Side-chain chemistry of a minibinder for a DUF4833 protein

How can one small protein cover exposed hydrophobic side chains while satisfying the charged groups beside them? This is the problem posed by a site on the DUF4833 domain-containing protein from Myxococcaceae, where aromatic rings, valines and leucines lie among glutamates and arginines. Burying nonpolar surface is generally favorable, but taking water away from a charge is costly unless a partner replaces it.

The target sequence is: MTWLRNAVVAVLTAFCALAATEASAQTTPSAFFLSRSENRNQVHYALRVDESCRPVGTQPVFVYWRMLERGESEVEDLLGVEQPVYGLDGTQQVEATADGWKVRIRLRAFPERPIDITTSTARGQCTVQAWTRVGAHVAQLEHIFVKTSWPFSVDFVRLDGTGPDGHPVTELVRSRD

The starting binder, 63 residues long, is: MKYLTKTSRLLFTGIPPLTILRKLYHIMKENVEGFSVEEFDAWAKQVVRDIMVEQFGEENYVE

The two are predicted to dock like this:
């Protein structure tokens, strides 16, 4: 009878290992996005997490295009030439919180306004949110809008989010020339 | 070292050449046999550098 029990355990163990392998990779929705007045395309900032909603690696936040002018599901990598404008600095600061994780990032083009991306697990679901100062308050950052004028001017950068009271908040950041 | 005001605006700008370069990238990727993203990117970096140095001076551009 012993050999039959060992055979059943081995089969169950192998089956569980295959199932775990198939479910090992997870991604989350983007935490916030950036758009520009020239077109409909969007730059998205998203977090790689494991099955426990923990940020993966030393650079867990990644950046990609959603090419809405080419199609609703068209995503592409940044080009290297685009990194100074849309990319992140090389250091992402990861720390645990009471109910999840926090990753602090800086945009290469706007390093003076750090952004925190938080995770939390509720009802078995990993949620991801971005936070930064918007006006007088730390708010949930949803969107950065860049208003441009030909050929090289930024008229303003607008931060859009949701404040502590659940109402929309916005901040206009202007060039200081 | 913090970026200078002009450099900071450039790094967060909608540099119209980058938007044009992205459109050109799609055209070339779809139509040029043997297209290399790495070669395109190296060329595009040089183009952006040349434009920015001409418009803003070398001391104000950081890759």

Every structure and effect on binding described here is computed, a plausible estimate rather than a measurement.

The binder engages the target with two helices. The first sets Phe12 against a hydrophobic patch that includes target Ala109, Phe110 and Val157, and pairs Arg22 with target Glu76 and Glu82. The second passes over target Gly80, Val81 and Phe152. Each design is made from the best one so far, called the parent, and compared with it.

1. The first design carries Thr13→Ser/Glu30→Asp, both in helix 1. Binder Thr13 touches target Val154 and hydrogen-bonds through its backbone to target Arg36, while binder Glu30 forms a salt bridge with target Arg70. In this variant, the binder's predicted hold on the target is stronger, and it becomes the parent. Ser13 lies against target Phe152 and Ser153, hydrogen-bonding to the Phe152 backbone, and Asp30 keeps the salt bridge. The pose shifts, bringing binder Lys2 and Tyr3 to target Arg174, with Tyr3 also reaching Arg176. This reseating may explain the gain, but this design cannot separate the two substitutions.

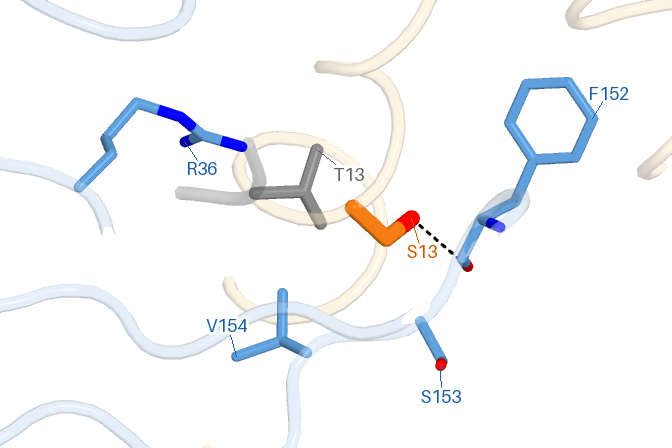
Thr13→Ser, with the old side chain in gray, the new one in orange, and target Arg36, Phe152, Ser153 and Val154 in blue. Only one of the repeated predictions is pictured each time, with dashes for its possible hydrogen bonds; the text goes by what most predictions agree on, which may be fewer bonds.

2. Phe56→Ile replaces a helix 2 ring that rests on target Phe152. The substitution appears to have no effect on predicted binding, and the parent stays. Ile56 makes no lasting contact with the target, which suggests that the meeting of the two rings contributes little.

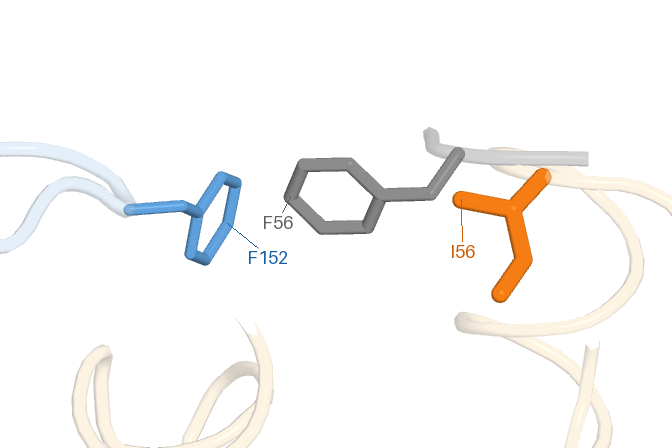
Phe56→Ile, shown with target Phe152.

3. Phe56→Glu exchanges the same neighbor of target Phe152 for a carboxylate. With Glu56 in place, the binder is predicted to match the parent, which is retained. The glutamate finds no steady partner, binder Ser13 and Ile51 stop packing against target Phe152, and binder Leu4 meets target Arg174. Position 56 probably accepts a charge because it can remain in water.

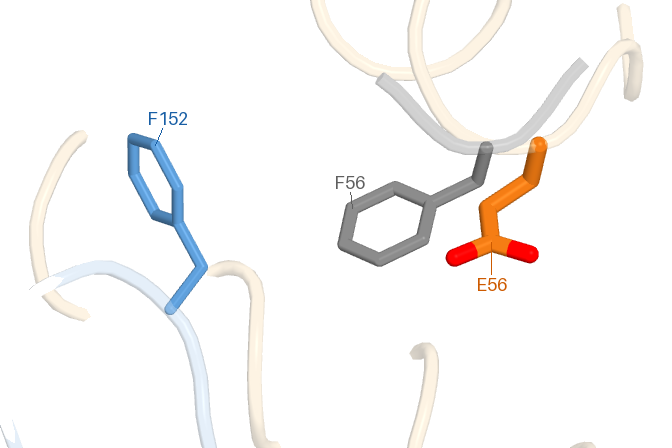
Phe56→Glu, shown with target Phe152.

4. His26→Thr shortens a helix 1 residue that touches target Met67, Arg70 and Glu76 and hydrogen-bonds to the last. The binder's modelled hold is essentially unchanged, so the parent stands. Thr26 reaches only Arg70, while binder Phe40 gains contact with target Leu79. Either the histidine's extra interactions are worth little or the new packing offsets their loss.

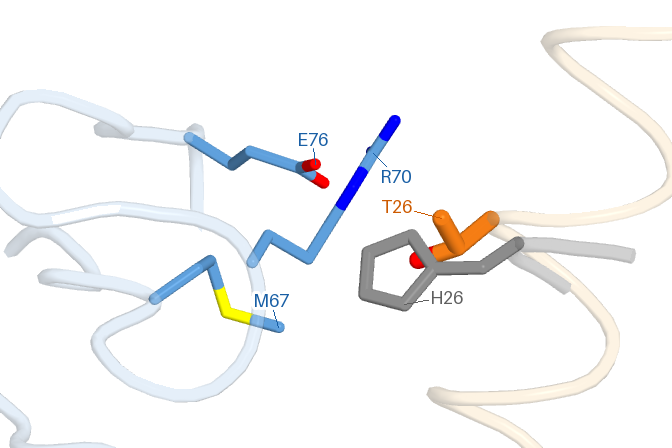
His26→Thr, with target Met67, Arg70 and Glu76.

5. Ala44→Leu enlarges a helix 2 residue whose methyl group sits against target Val81. The substitution appears to impair predicted binding severely and is dropped. Leu44 still touches Val81, and the backbone of binder Ser13 gains a hydrogen bond to target Arg36, so lost contacts do not explain the result. A reasonable inference is that the helix runs too close to Val81 to accommodate a larger group comfortably.

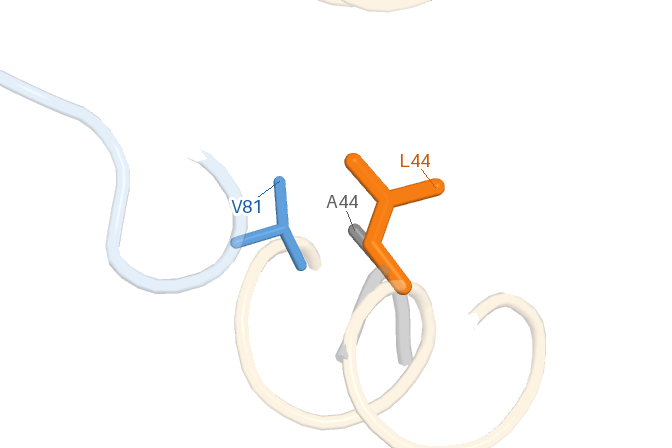
Ala44→Leu and target Val81, with the old binder laid onto the new pose.

6. Val37→Gln changes a helix 2 residue that only grazes target Leu79. With Gln37 in place, the binder is predicted to underperform the parent, and the design is set aside. Glutamine makes fuller contact with Leu79, but binder Asp41 loses its hydrogen bond to the backbone of target Val81. A polar side chain against leucine is probably poor compensation for that bond.

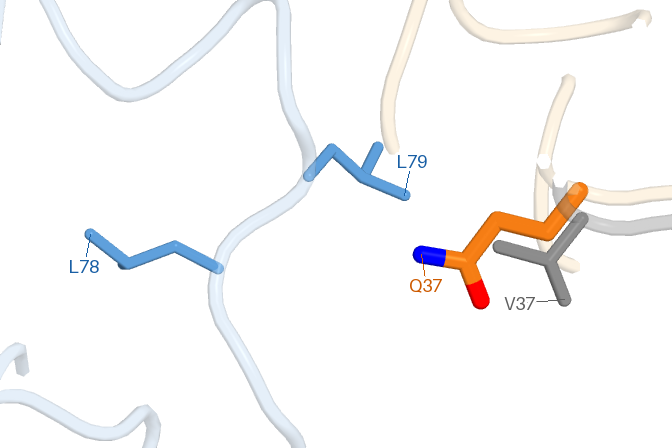
Val37→Gln, with target Leu78 and Leu79.

7. Ile15→Trp introduces a large ring in helix 1, where isoleucine contacts target Val85. The computed hold on the target is about the same, and the parent remains. Trp15 lies against target Phe152 instead, apparently trading one hydrophobic contact for another of similar value.

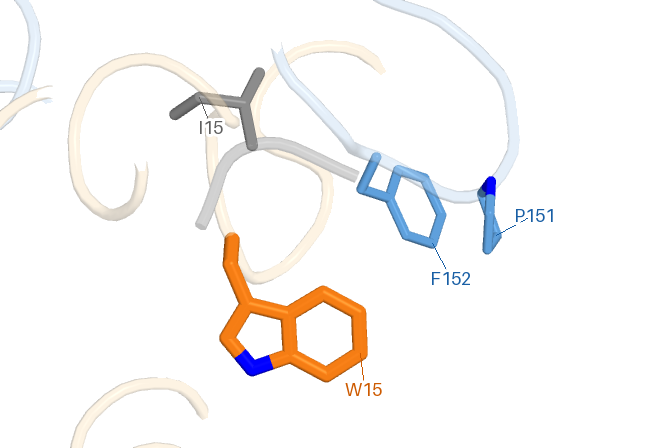
Ile15→Trp and target Pro151 and Phe152, with the old binder superimposed on the new pose.

8. Pro17→Val replaces a helix 1 proline that just brushes target Phe152. The substitution appears to improve predicted binding, and this design becomes the parent. Val17 settles against Phe152, while binder Leu4, Thr5 and Phe12 gain contacts with target Ser175, Glu112 and Val154, respectively. Binder Phe12 gives up a backbone hydrogen bond to target Arg36, and binder Ser13 its packing against Phe152. Valine supplies both nonpolar surface and the backbone NH that proline lacks, so the gain may come from direct contact or from an adjustment of the helix.

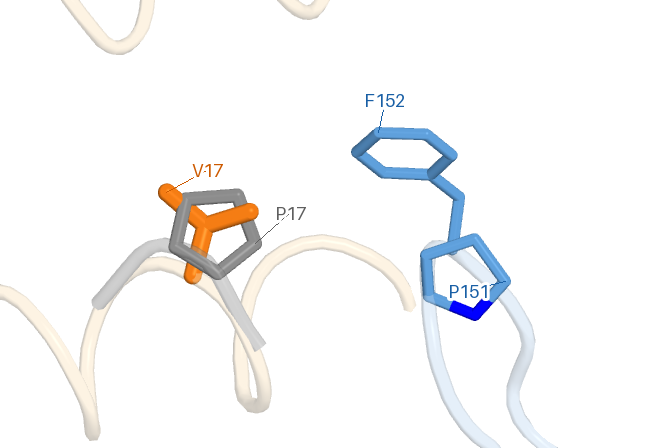
Pro17→Val and target Pro151 and Phe152, with the old binder laid onto the new pose.

9. Pro16→Leu removes the adjacent proline, which touches target Thr148, Trp150 and Pro151. With Leu16 in place, the binder is expected to match the parent, and proline stays. Leucine keeps the contacts with Trp150 and Pro151, but others lapse, including binder Ile20 against target Trp150 and a salt bridge from binder Lys29 to target Glu76. Removing a helical proline is evidently no general recipe for improvement.

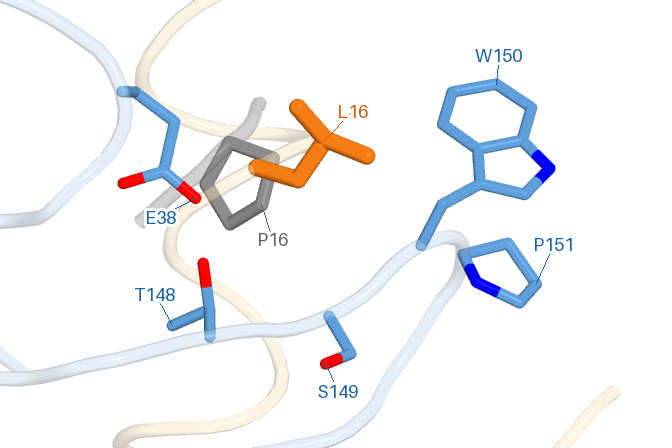
Pro16→Leu, with target Glu38, Thr148, Ser149, Trp150 and Pro151.

10. Tyr25→Phe/Ala44→Arg alters both helices, at residues touching target Leu79 and Val81, respectively. In this variant the predicted hold is far weaker, and neither substitution is kept. Both new side chains retain those partners, but among other changes binder Asp41 loses its hydrogen bond to the backbone of target Gly80. Crowding at position 44 would agree with the result for leucine there, although a cost from losing the tyrosine hydroxyl cannot be excluded.

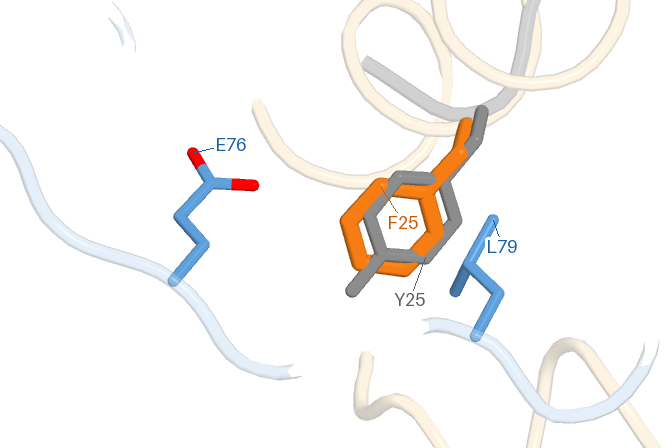
Tyr25→Phe, with target Glu76 and Leu79.

11. Met28→Ala/Asp30→Glu trims a helix 1 residue with no regular target partner and lengthens the acid paired with target Arg70. Together they appear to have no effect on modelled binding, and the parent is kept. Ala28 also lacks a partner, and Glu30 maintains the salt bridge. Binder Leu11 gains contact with target Pro84, perhaps balancing the lost links from binder Lys29 and Phe40 to target Glu76 and Leu79.

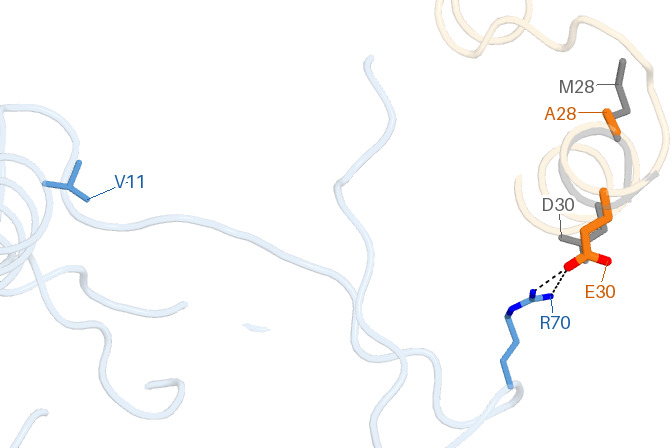
Met28→Ala/Asp30→Glu, with target Val11 and Arg70.

12. His26→Trp enlarges the ring lying against target Met67, Arg70 and Glu76. With Trp26 in place, the binder is predicted to equal the parent, so histidine remains. Tryptophan preserves these contacts and the hydrogen bond to Glu76, as its ring NH allows, although binder Lys29 and Phe40 again lose their partners. Since threonine also serves, size seems to matter little here.

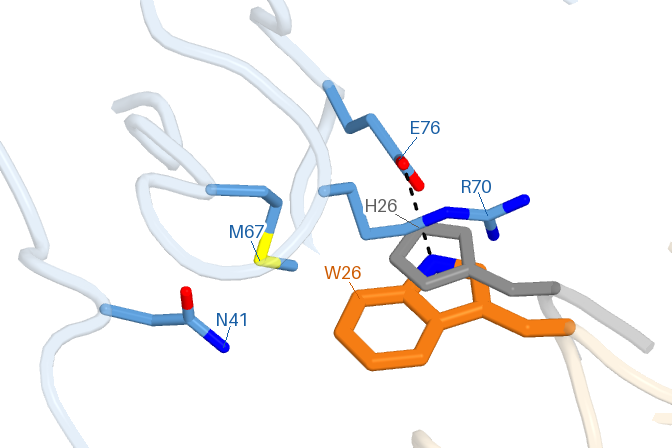
His26→Trp, with target Asn41, Met67, Arg70 and Glu76.

13. Ile20→Met puts a flexible chain in place of a branched one that leans on target Trp150 from helix 1. The computed hold is effectively unchanged, and the parent stands. Met20 still meets Trp150, while the salt bridge from binder Lys29 to target Glu76 is lost. The broad indole ring probably accepts either nonpolar shape.

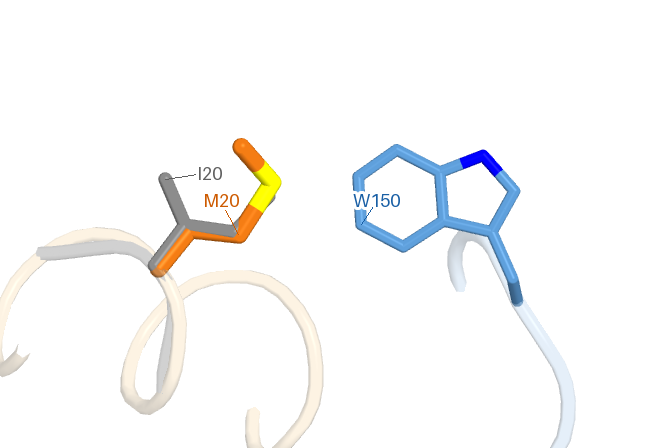
Ile20→Met, shown with target Trp150.

14. Thr19→Asp adds a charge in helix 1, where threonine hydrogen-bonds to target Arg36 and touches target Glu38. The substitution appears to leave predicted binding as it is and is not adopted. Asp19 forms a salt bridge with Arg36 but also sits close to the negative Glu38. Attraction and repulsion plausibly cancel, which is why a new charge must be judged against all its neighbors.

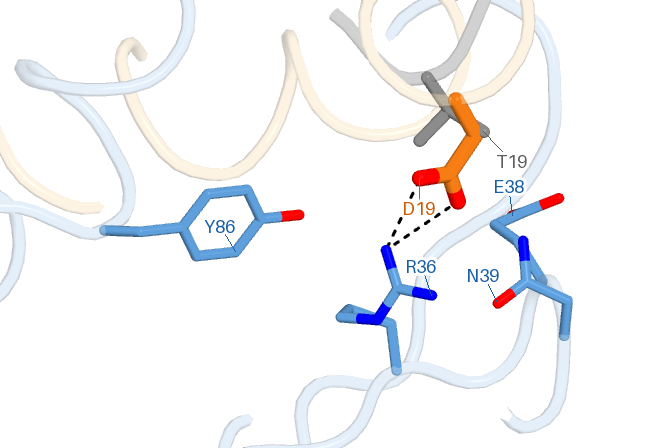
Thr19→Asp, with target Arg36, Glu38, Asn39 and Tyr86.

15. Met1→Ser/Pro16→Thr changes the binder's first residue, which skims target Glu112, Arg113, Glu171 and Val173, and the proline beside target Thr148, Trp150 and Pro151. With both in place, the binder is expected to match the parent, which is retained. Ser1 remains marginal, while Thr16 touches Trp150 and hydrogen-bonds to target Glu38. Losses elsewhere, including binder Phe56 against target Phe152, may offset the new bond.

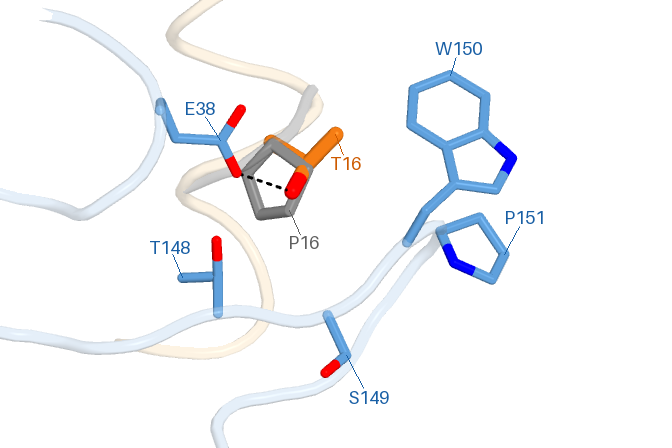
Pro16→Thr, with target Glu38, Thr148, Ser149, Trp150 and Pro151.

16. Asp30→Glu, on its own, restores the original partner of target Arg70. The predicted hold is about the same, and Asp30 stays. Glutamate keeps the salt bridge, though binder Lys29 and Phe40 lose their contacts with target Glu76 and Leu79. Either acid seems adequate, which points to Ser13 as the likelier source of the gain in design 1, with the caution that the parent has since changed.

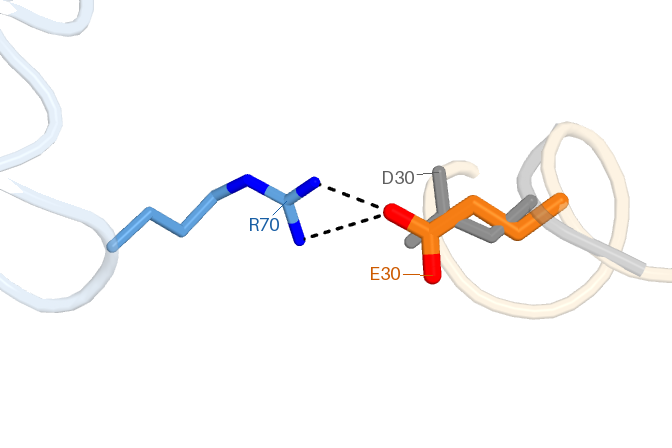
Asp30→Glu, shown with target Arg70.

17. Gly14→Arg adds a long side chain at a helix 1 position with no persistent target contact. The substitution appears to improve computed binding, making this design the parent. Arg14 lies against target Val85, and binder Ser13 moves its packing from target Ser153 to Phe152. Binder Pro16 and Val17 lose contact with target Pro151 and Phe152, respectively. No new salt bridge appears, so the benefit may come from arginine's methylene groups covering the valine, or from its greater tendency than glycine to form a helix.

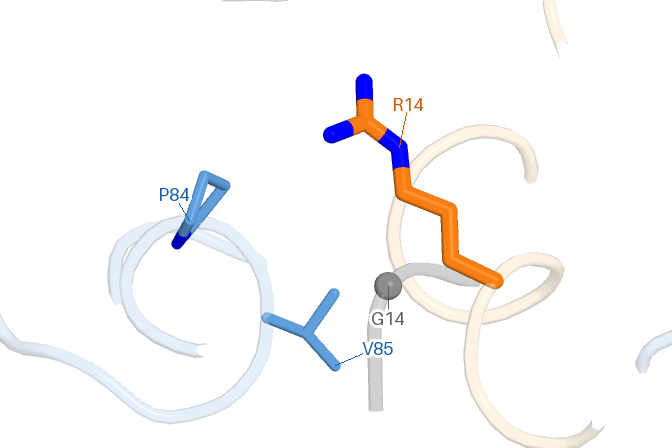
Gly14→Arg, with target Pro84 and Val85.

18. Pro16→Gln places an amide where proline now touches target Thr148 and Trp150. With Gln16 in place, the binder is predicted to perform like the parent, and the substitution is not carried forward. Glutamine keeps contact with Trp150 and hydrogen-bonds to target Glu38 and Thr148, while binder Arg22 loses contact with target Trp65. As with threonine here, the new bonds may do little more than replace bonds to water.

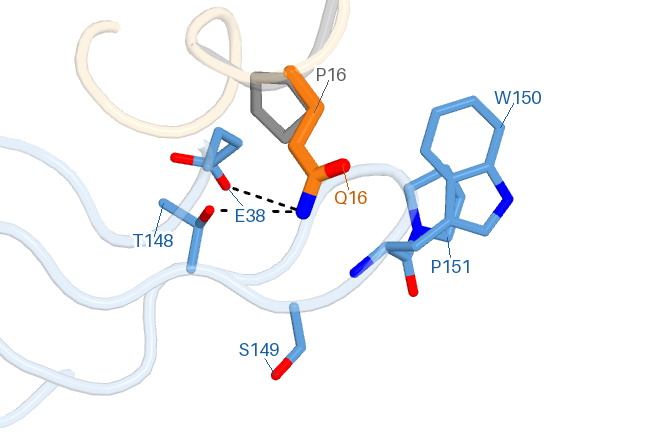
Pro16→Gln, with target Glu38, Thr148, Ser149, Trp150 and Pro151.

The best design overall is design 17, which carries Thr13→Ser/Gly14→Arg/Pro17→Val/Glu30→Asp. It is predicted to bind far better than the starting binder, and its interface is modelled with confidence.

Its sequence is: MKYLTKTSRLLFSRIPVLTILRKLYHIMKDNVEGFSVEEFDAWAKQVVRDIMVEQFGEENYVE

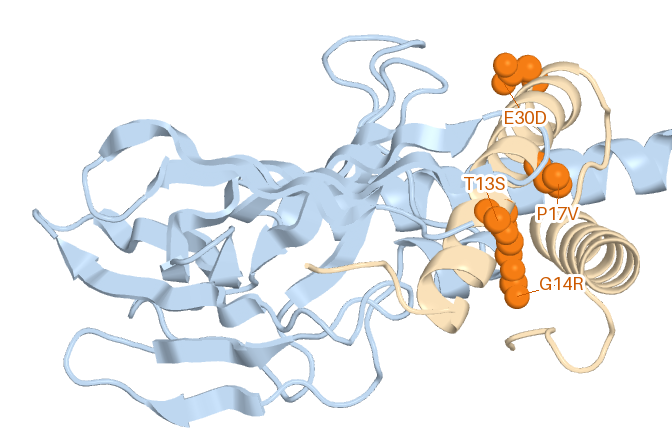
The final complex, with the target in pale blue, the binder in pale orange, and side chains that differ from the start as orange spheres.

The predictions favor a binder whose first helix presents a largely nonpolar face: Phe12 against target Phe110, Val146, Val154 and Val157, Ile15 against target Val85 and Tyr86, and Leu18 against target Val81 and Val85. Charged partners lie farther along, with binder Arg22 bridging target Glu76 and Glu82, and either acid at position 30 meeting target Arg70. Near the chain's start, binder Leu4 pairs its backbone with that of target Arg174. The roles of Leu4, Phe12, Leu18 and Arg22 rest on modelled contacts alone, since none is substituted. The predicted gains cluster in the first helix, favoring arginine over glycine at 14, valine over proline at 17, and probably serine at 13.

On the second helix, the predictions favor a close approach to target Gly80 and Val81, with a small alanine at binder position 44, valine rather than glutamine at 37, and Asp41 bonded to the target backbone. Bulk at 44 and changes that disturb those bonds are the things to avoid. Binder positions 15, 16, 19, 20, 26 and 56 tolerate the alternatives tried, and an added hydrogen bond at 16 or salt bridge at 19 brings no predicted advantage.